# Reading a minibinder's interface with glutamyl-tRNA amidotransferase

The target, glutamyl-tRNA amidotransferase from a Rhodobiaceae bacterium (possibly one domain): MLEDLIKEELVKSMKERDILRVSTLRMINASIKDLEISRRPSNSNQIKDEDIIQILSKMIKQRREAAVTFEKGGRKDLQDKENEEIKIIEEFMPNQLSDEETHEIVNDILNENDFKEMRDMGSAMSILKEKFSGKMNLGLASKIVKEKLEG

The starting binder, 67 residues long: RDFRRAFEALGRDRGEALLRFFRLVAEEARDPEAREYALALVRFVRREGSLEGFRDQDVEYILERAD

The predicted pose of the binder on its target:
């Protein structure tokens, strides 16, 4: 279970005195606990790996936005710190698809479903989001789909 | 509100004064890039637990967009 792995890594990081890693993993655990507490009034209060992946995805998104912002202000040191936290969080995400792998999967989806025109864009993106959310750069995927359907 | 004058009024105060300045920018600035930048700084400093992260260039970024 992903929750157990994160707790295990937190303990390891404390023994190694990796201050940034400890801080980041503690924030993840706090978010998981908050979700668990919010679900206690119902019988469906079990936290699944999918729930944790959504938490991690949000944390990554917020840090990517901050990194872009700090780059605009010339704060490479802060940009680098945001990116370091992202790398830690990404250790617990599903393996990310490469740009080449993304290109191949998008082509396969378009061919398998005979999507050829811009009116198919919504359907194509819906399938990609359903199957690959958290694993695929959906911004890149959207660009590839648009290029193939226009082209 | 005049952000350059507000910053100068805070003067030589360091971390606490800069935190107040950037919080004001995040709440009051008309320029969305200034607000976004100030908010990112405030969140980063709070997450790190130290006011030592602010730099003069952060103030310059804000002031360039407030004028």
């Amino acid at each position: 279970m992903l929750e157990d792995l994160i707790k295990e890594e937190l303990v390891k990081s404390m023994k190694e005195r990796d201050i940034l890693r400890v801080s980041t993993l503690r924030m993840i655990n706090a978010s998981i606990k908050d979700l668990e507490i919010s679900r206690r009034p119902s019988n469906s209060n079990q936290i699944k790996d999918e729930d944790i992946i959504q938490i991690l995805s949000k944390m990554i998104k917020q840090r990517r936005e901050a990194a872009v912002t700090f780059e605009k202000g010339g704060r490479k040191d802060l940009q680098d710190k945001e990116n370091e936290e992202i790398k830690i969080i990404e250790e617990f995400m599903p393996n990310q698809l490469s740009d080449e792998e993304t290109h191949e999967i998008v082509n396969d989806i378009l061919n398998e479903n005979d999507f050829k025109e811009m009116r198919d864009m919504g359907s194509a993106m819906s399938i990609l989001k359903e199957k690959f959310s958290g694993k695929m750069n959906l911004g890149l995927a959207s660009k590839i789909v648009k290029e193939k359907l226009e082209g | 509100r005049d952000f350059r004058r507000a910053f100068e009024a805070l003067g030589r105060d360091r971390g606490e004064a800069l935190l107040r300045f950037f919080r004001l920018v995040a709440e009051e600035a008309r320029d969305p890039e200034a607000r976004e930048y100030a908010l990112a700084l405030v969140r980063f400093v709070r997450r790190e637990g130290s006011l030592e992260g602010f730099r003069d260039q952060d103030v310059e970024y804000i002031l360039e967009r407030a004028d």

The target's site is mostly helical. F70 and L78 offer hydrophobic surface, E82 and E85 lie near M27 and R63, and R75 sits in a loop. The binder approaches with helix 3, helix 4 and the loop between them.

All structures and binding outcomes here are computed, not measured. Each variant changes the incumbent, the best binder so far.

## D to N at position 2, F to L at 44, Q to R at 57

How does this trio compare with the start?

Prediction: The variant ranks better and becomes the incumbent. In helix 3, the smaller L44 keeps target F70 and L78 but releases K81, which binder E48 now touches. In helix 4, R57 hydrogen-bonds to the target backbone at G74, losing glutamine's bond to G73. Binder position 2 makes no steady contact. No single change can take the credit.

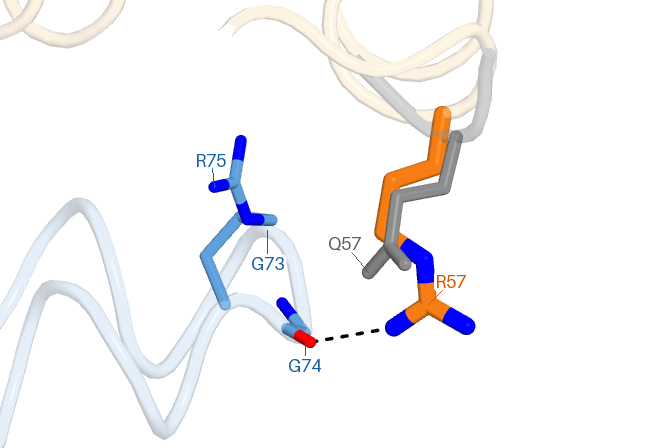
Q to R at position 57 near target G73, G74 and R75, with the old side chain gray, the new orange and target residues blue. Throughout, dashed lines are the polar contacts of just the one model drawn; the text follows the consensus of the predictions, so the two can differ.

## L to V at position 41, L to P at 44, D to F at 58

What follows when both helices change?

Prediction: It ranks far worse, with no reliable bound arrangement. The leucines covered target F70, and the aspartate paired with target R75. Proline probably disrupts helix 3, though the other changes may contribute.

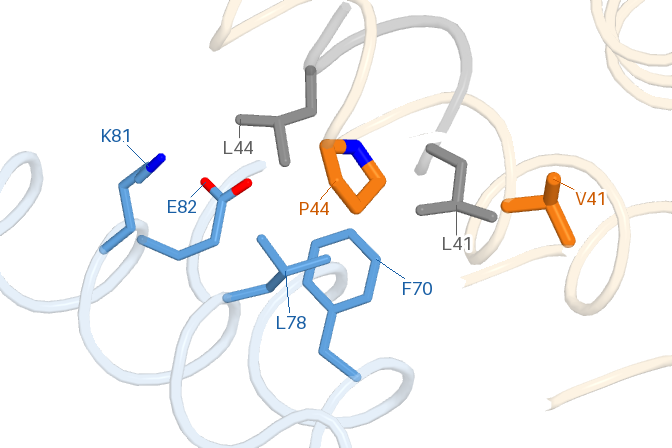
L to P at position 44 and L to V at 41, overlaid on the incumbent's pose near target F70 and L78.

## G to A at position 53

Does one methyl group in the loop matter?

Prediction: Alanine ranks better, giving a new incumbent. The backbone hydrogen bond to target R75 persists, while binder R57 loses its bond to target G74. Contacts do not explain the gain; replacing flexible glycine may steady the loop.

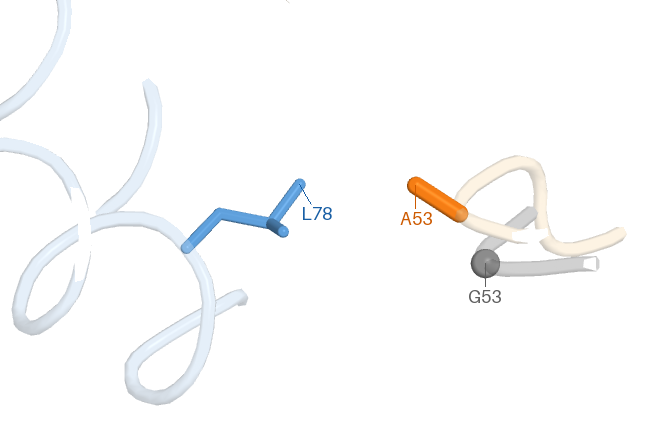
G to A at position 53 beside target L78.

## Y to F at position 61

What is this hydroxyl in helix 4 worth?

Prediction: The variant ranks level with the incumbent, which stays. Either ring rests against target K72 and G73, suggesting the hydroxyl adds little.

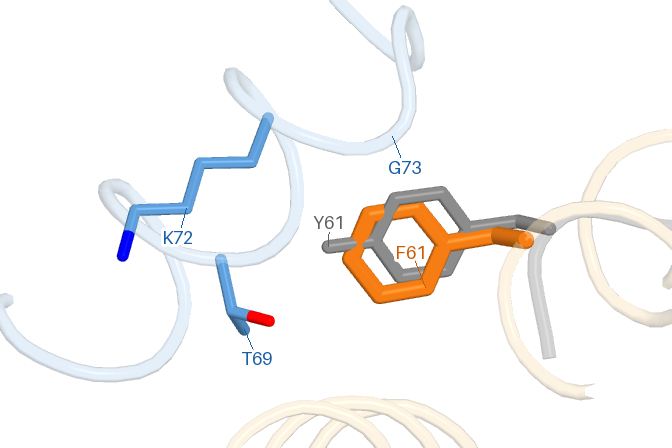
Y to F at position 61 near target T69, K72 and G73.

## F to L at position 22, E to P at 36, Y to F at 61

And with changes in helices 2 and 3 added?

Prediction: Again the ranking hardly moves. Binder position 22 has no lasting target contact, 36 only grazes target T69, and 61 keeps its packing. Binder E33 loses its salt bridge to target K72 without evident cost.

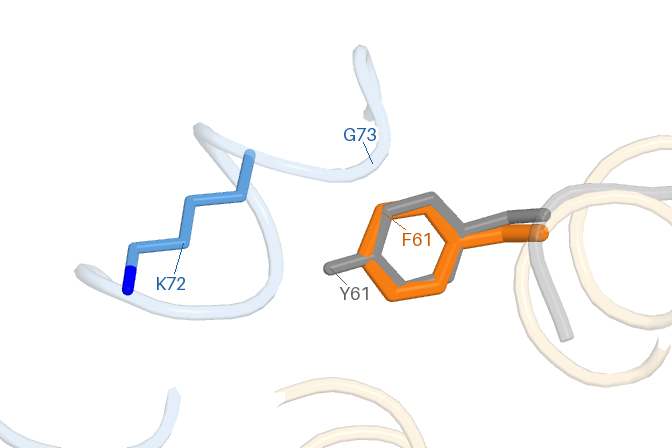
Y to F at position 61 beside target K72 and G73.

## E to T at position 33, L to T at 44, R to K at 47

How do shorter side chains along helix 3 fare?

Prediction: They rank about even with the incumbent. Binder T33 gives up the bridge to target K72, and T44 only brushes target F70 and L78. Lysine, positive like arginine, preserves the bridges to target E82 and E85.

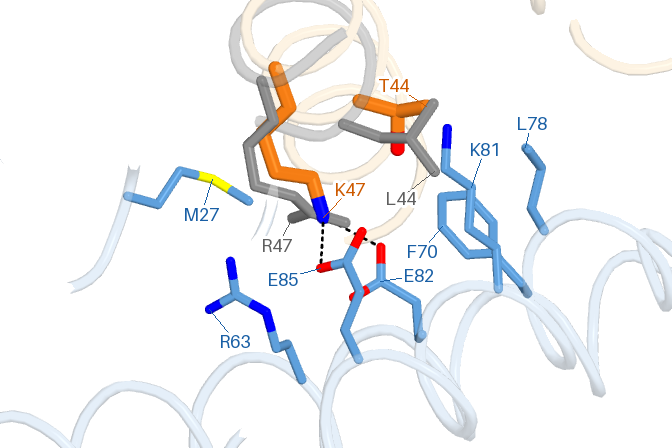
R to K at position 47 and L to T at 44 near target F70, L78, E82 and E85.

## L to I at position 41, A to Q at 53, R to W at 55

What if an isomeric swap accompanies two loop changes?

Prediction: This combination ranks worse. Binder I41 retains little contact with target F70. Q53 keeps the backbone bond to target R75, but W55 scarcely reaches that residue, which arginine lay against. Looser packing may contribute.

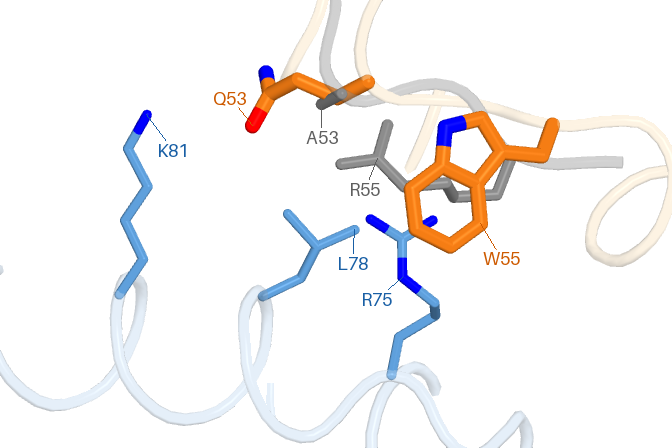
A to Q at position 53 and R to W at 55 near target R75 and L78.

## L to F at position 41, R to N at 47, R to Q at 55

What comes of adding a ring and removing two positive charges?

Prediction: No clear change in rank. Binder F41 skims target F70. N47 still touches target M27 but loses the bridges to E82 and E85, while Q55 packs against target R75. Relief from like charges at target R63 and R75 might offset the losses.

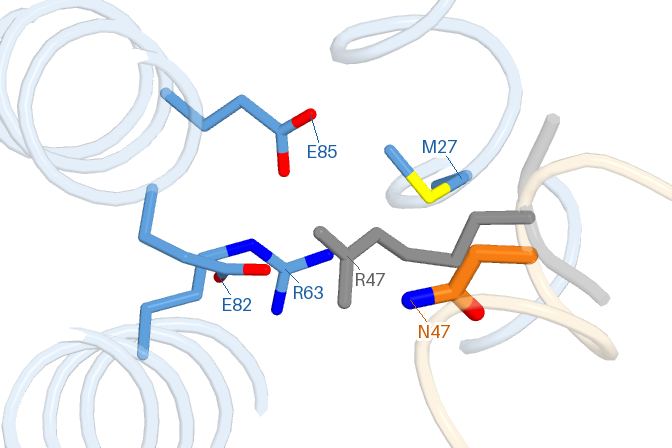
R to N at position 47 near target M27, R63, E82 and E85.

## L to I at position 41, A to Q at 53, R to V at 57

Where do these changes across helices and loop land?

Prediction: Worse is where they rank. Binder I41 still meets target F70, Q53 adds contact with target L78, and V57 reaches target R75. Binder E48 stops packing against target K81, but contacts offer no clear explanation.

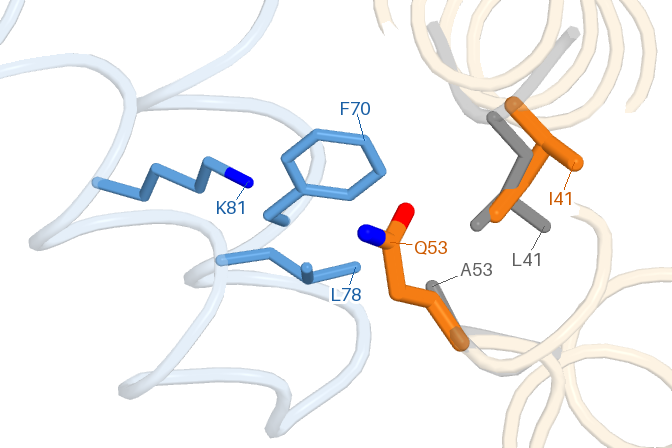
A to Q at position 53 and L to I at 41 near target F70, L78 and K81.

## Y to R at position 37, R to K at 47, Y to F at 61

What happens when both tyrosines and an arginine change?

Prediction: The design ranks far worse, and its placement on the target is uncertain. Binder Y37 lay across target T69, F70 and G73. Since the other two changes were tolerated earlier, replacing this ring with a flexible, charged chain is the likeliest cause.

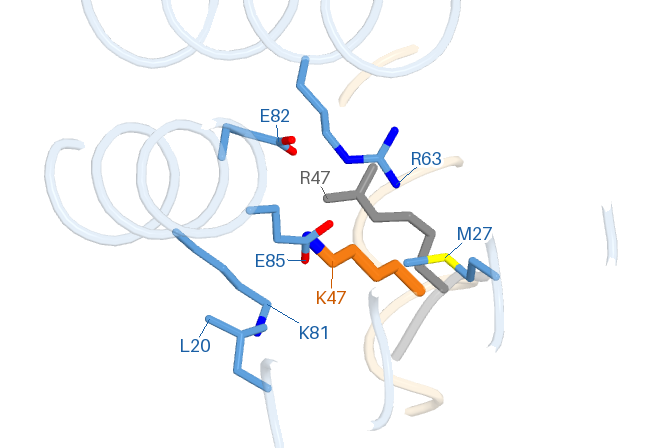
R to K at position 47, superimposed on the incumbent's pose near target M27, E82 and E85.

## L to I at position 41

What does isoleucine do alone?

Prediction: By itself, it ranks worse. Contact with target F70 survives, though binder E48's packing against target K81 goes. Branching beside the backbone may suit this helical position poorly, which could also help explain the earlier isoleucine variants.

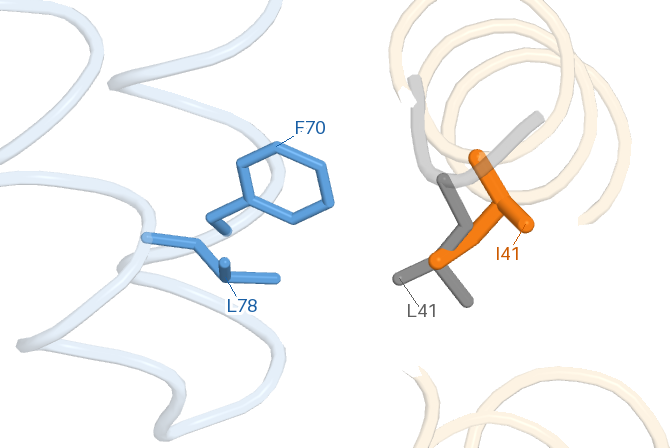
L to I at position 41 beside target F70 and L78.

## E to A at position 36

How much does this acid in helix 3 contribute?

Prediction: Removing it leaves the rank essentially unchanged. Both side chains merely graze target T69, suggesting a peripheral position.

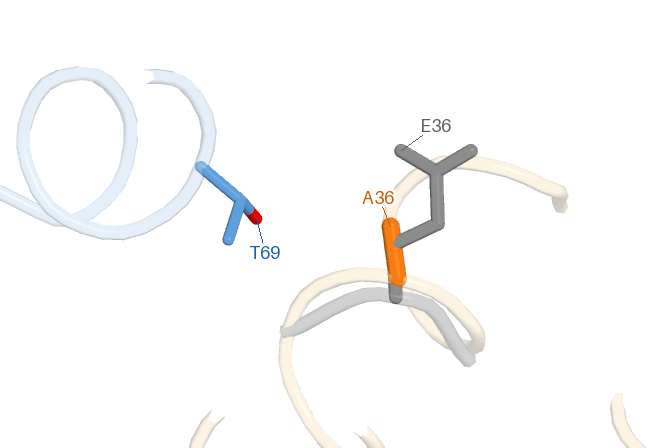
E to A at position 36 beside target T69.

## L to I at position 41, R to H at 47, R to Q at 55

How does histidine fare in this company?

Prediction: The three together rank far worse. Binder H47 trades salt bridges for hydrogen bonds to target S23 and E85. I41 and Q55 keep their packing, but binder L44 leaves target F70. Histidine may compound isoleucine's cost, though its effect is not isolated.

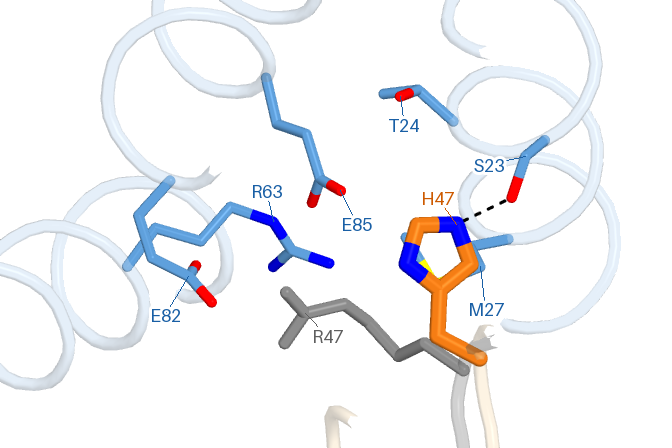
R to H at position 47 near target S23, M27, E82 and E85.

## Y to F at position 37, L to F at 44, R to K at 47

What do two phenylalanines and a lysine bring to helix 3?

Prediction: They rank neither better nor worse. Binder F37 keeps target T69 and G73, exchanging F70 for R75. F44 adds contact with target K81, and K47 holds the salt bridges. Preserving ring and charge seems sufficient here.

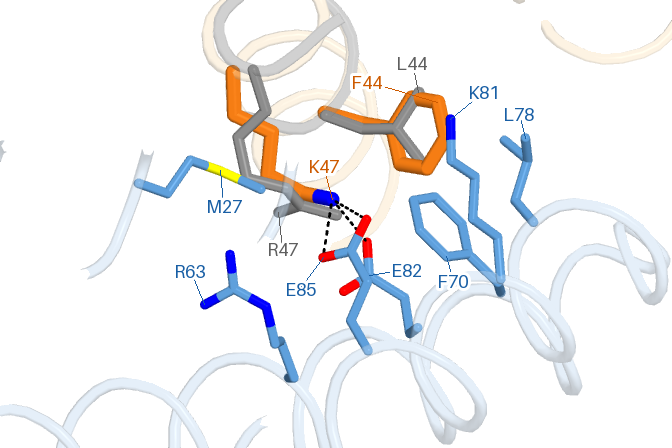
R to K at position 47 and L to F at 44 near target F70, K81, E82 and E85.

## L to R at position 44, A to F at 53, R to T at 55

What if a charge moves from loop to helix while a ring enters?

Prediction: The ranking is a near tie. Binder R44 bridges to target E82 and E85 but approaches positive K81. F53 gains target L78, while T55 largely releases target R75. These effects may cancel.

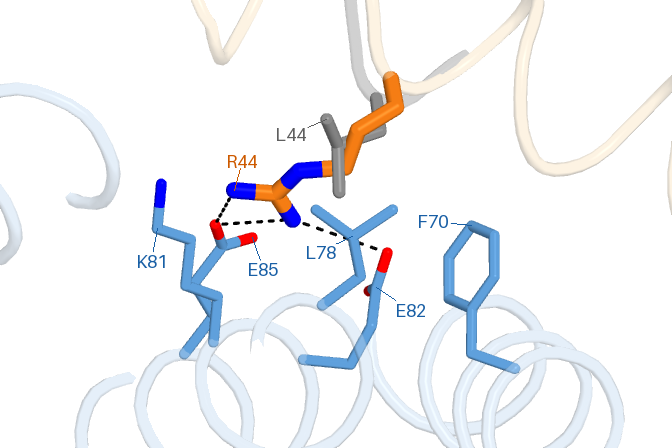
L to R at position 44 near target F70, K81, E82 and E85.

## D to N at position 31, L to F at 51, F to I at 54

How do three loop substitutions compare?

Prediction: They rank much like the incumbent. None of the original residues touches the target steadily, and only I54 begins to brush target R75. Binder R47 loses its bridge to target E85 without apparent penalty.

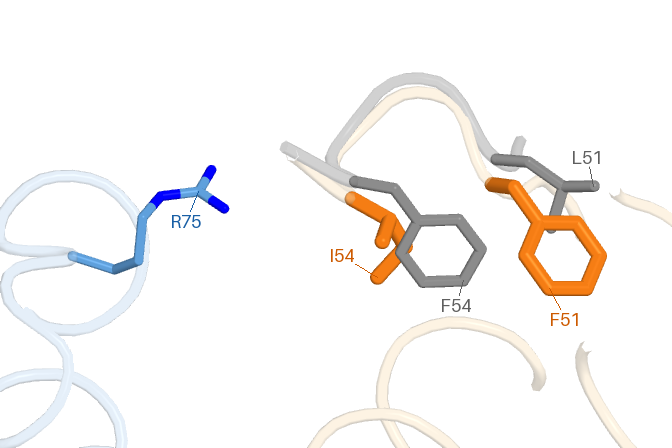
F to I at position 54 and L to F at 51 near target R75.

## R to T at position 47

What does threonine do in arginine's place?

Prediction: It ranks worse. Binder T47 keeps target M27 and gains a backbone hydrogen bond to target S23, but the salt bridges vanish and binder L44 leaves target F70. Lost charge may matter, although the asparagine variant held level without it; threonine's poor helix-forming tendency could also contribute.

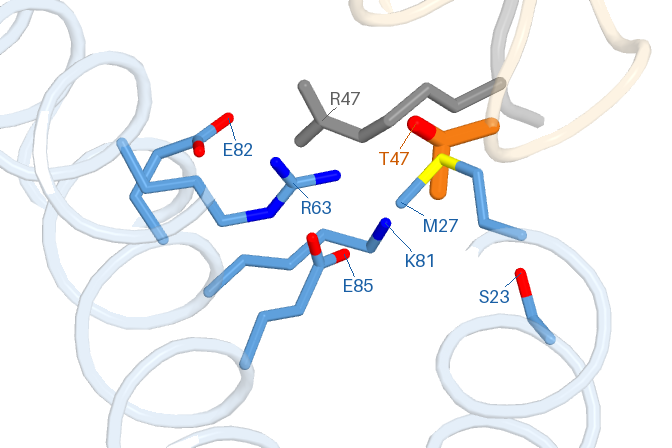
R to T at position 47 near target S23, M27, E82 and E85.

## What this target wants

The best design, which ranks better than the start with a confidently predicted interface: RNFRRAFEALGRDRGEALLRFFRLVAEEARDPEAREYALALVRLVRREGSLEAFRDRDVEYILERAD

It carries D to N at position 2, F to L at 44, G to A at 53 and Q to R at 57.

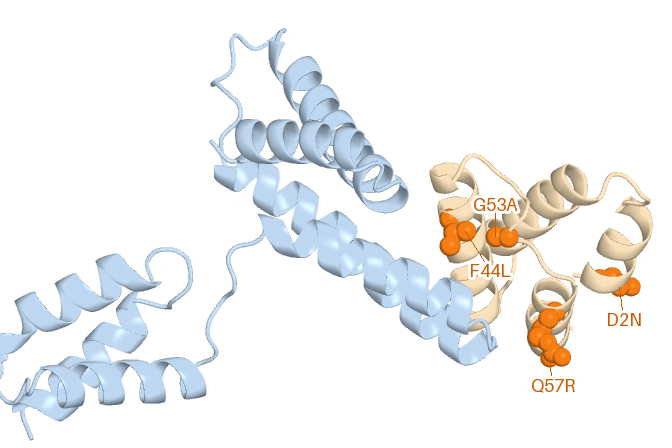
The final complex, with the target pale blue, the binder pale orange and changed side chains as orange spheres.

The predictions favor an intact helix 3 across target F70, with an aromatic ring at binder position 37 and leucine at 41. Leucine at 44 covers target F70 and L78, though several replacements are tolerated in combination. At binder position 47, they favor arginine or lysine reaching target E82 and E85.

Around target R75, the modelled interface uses the backbone of binder position 53, where alanine ranks better than glycine, and a salt bridge from binder D58. Either tyrosine or phenylalanine at 61 suits target K72 and G73.

The predictions argue against isoleucine at 41 and threonine at 47. With less certainty, since these came with other changes, they disfavor proline at 44, arginine at 37 and histidine at 47.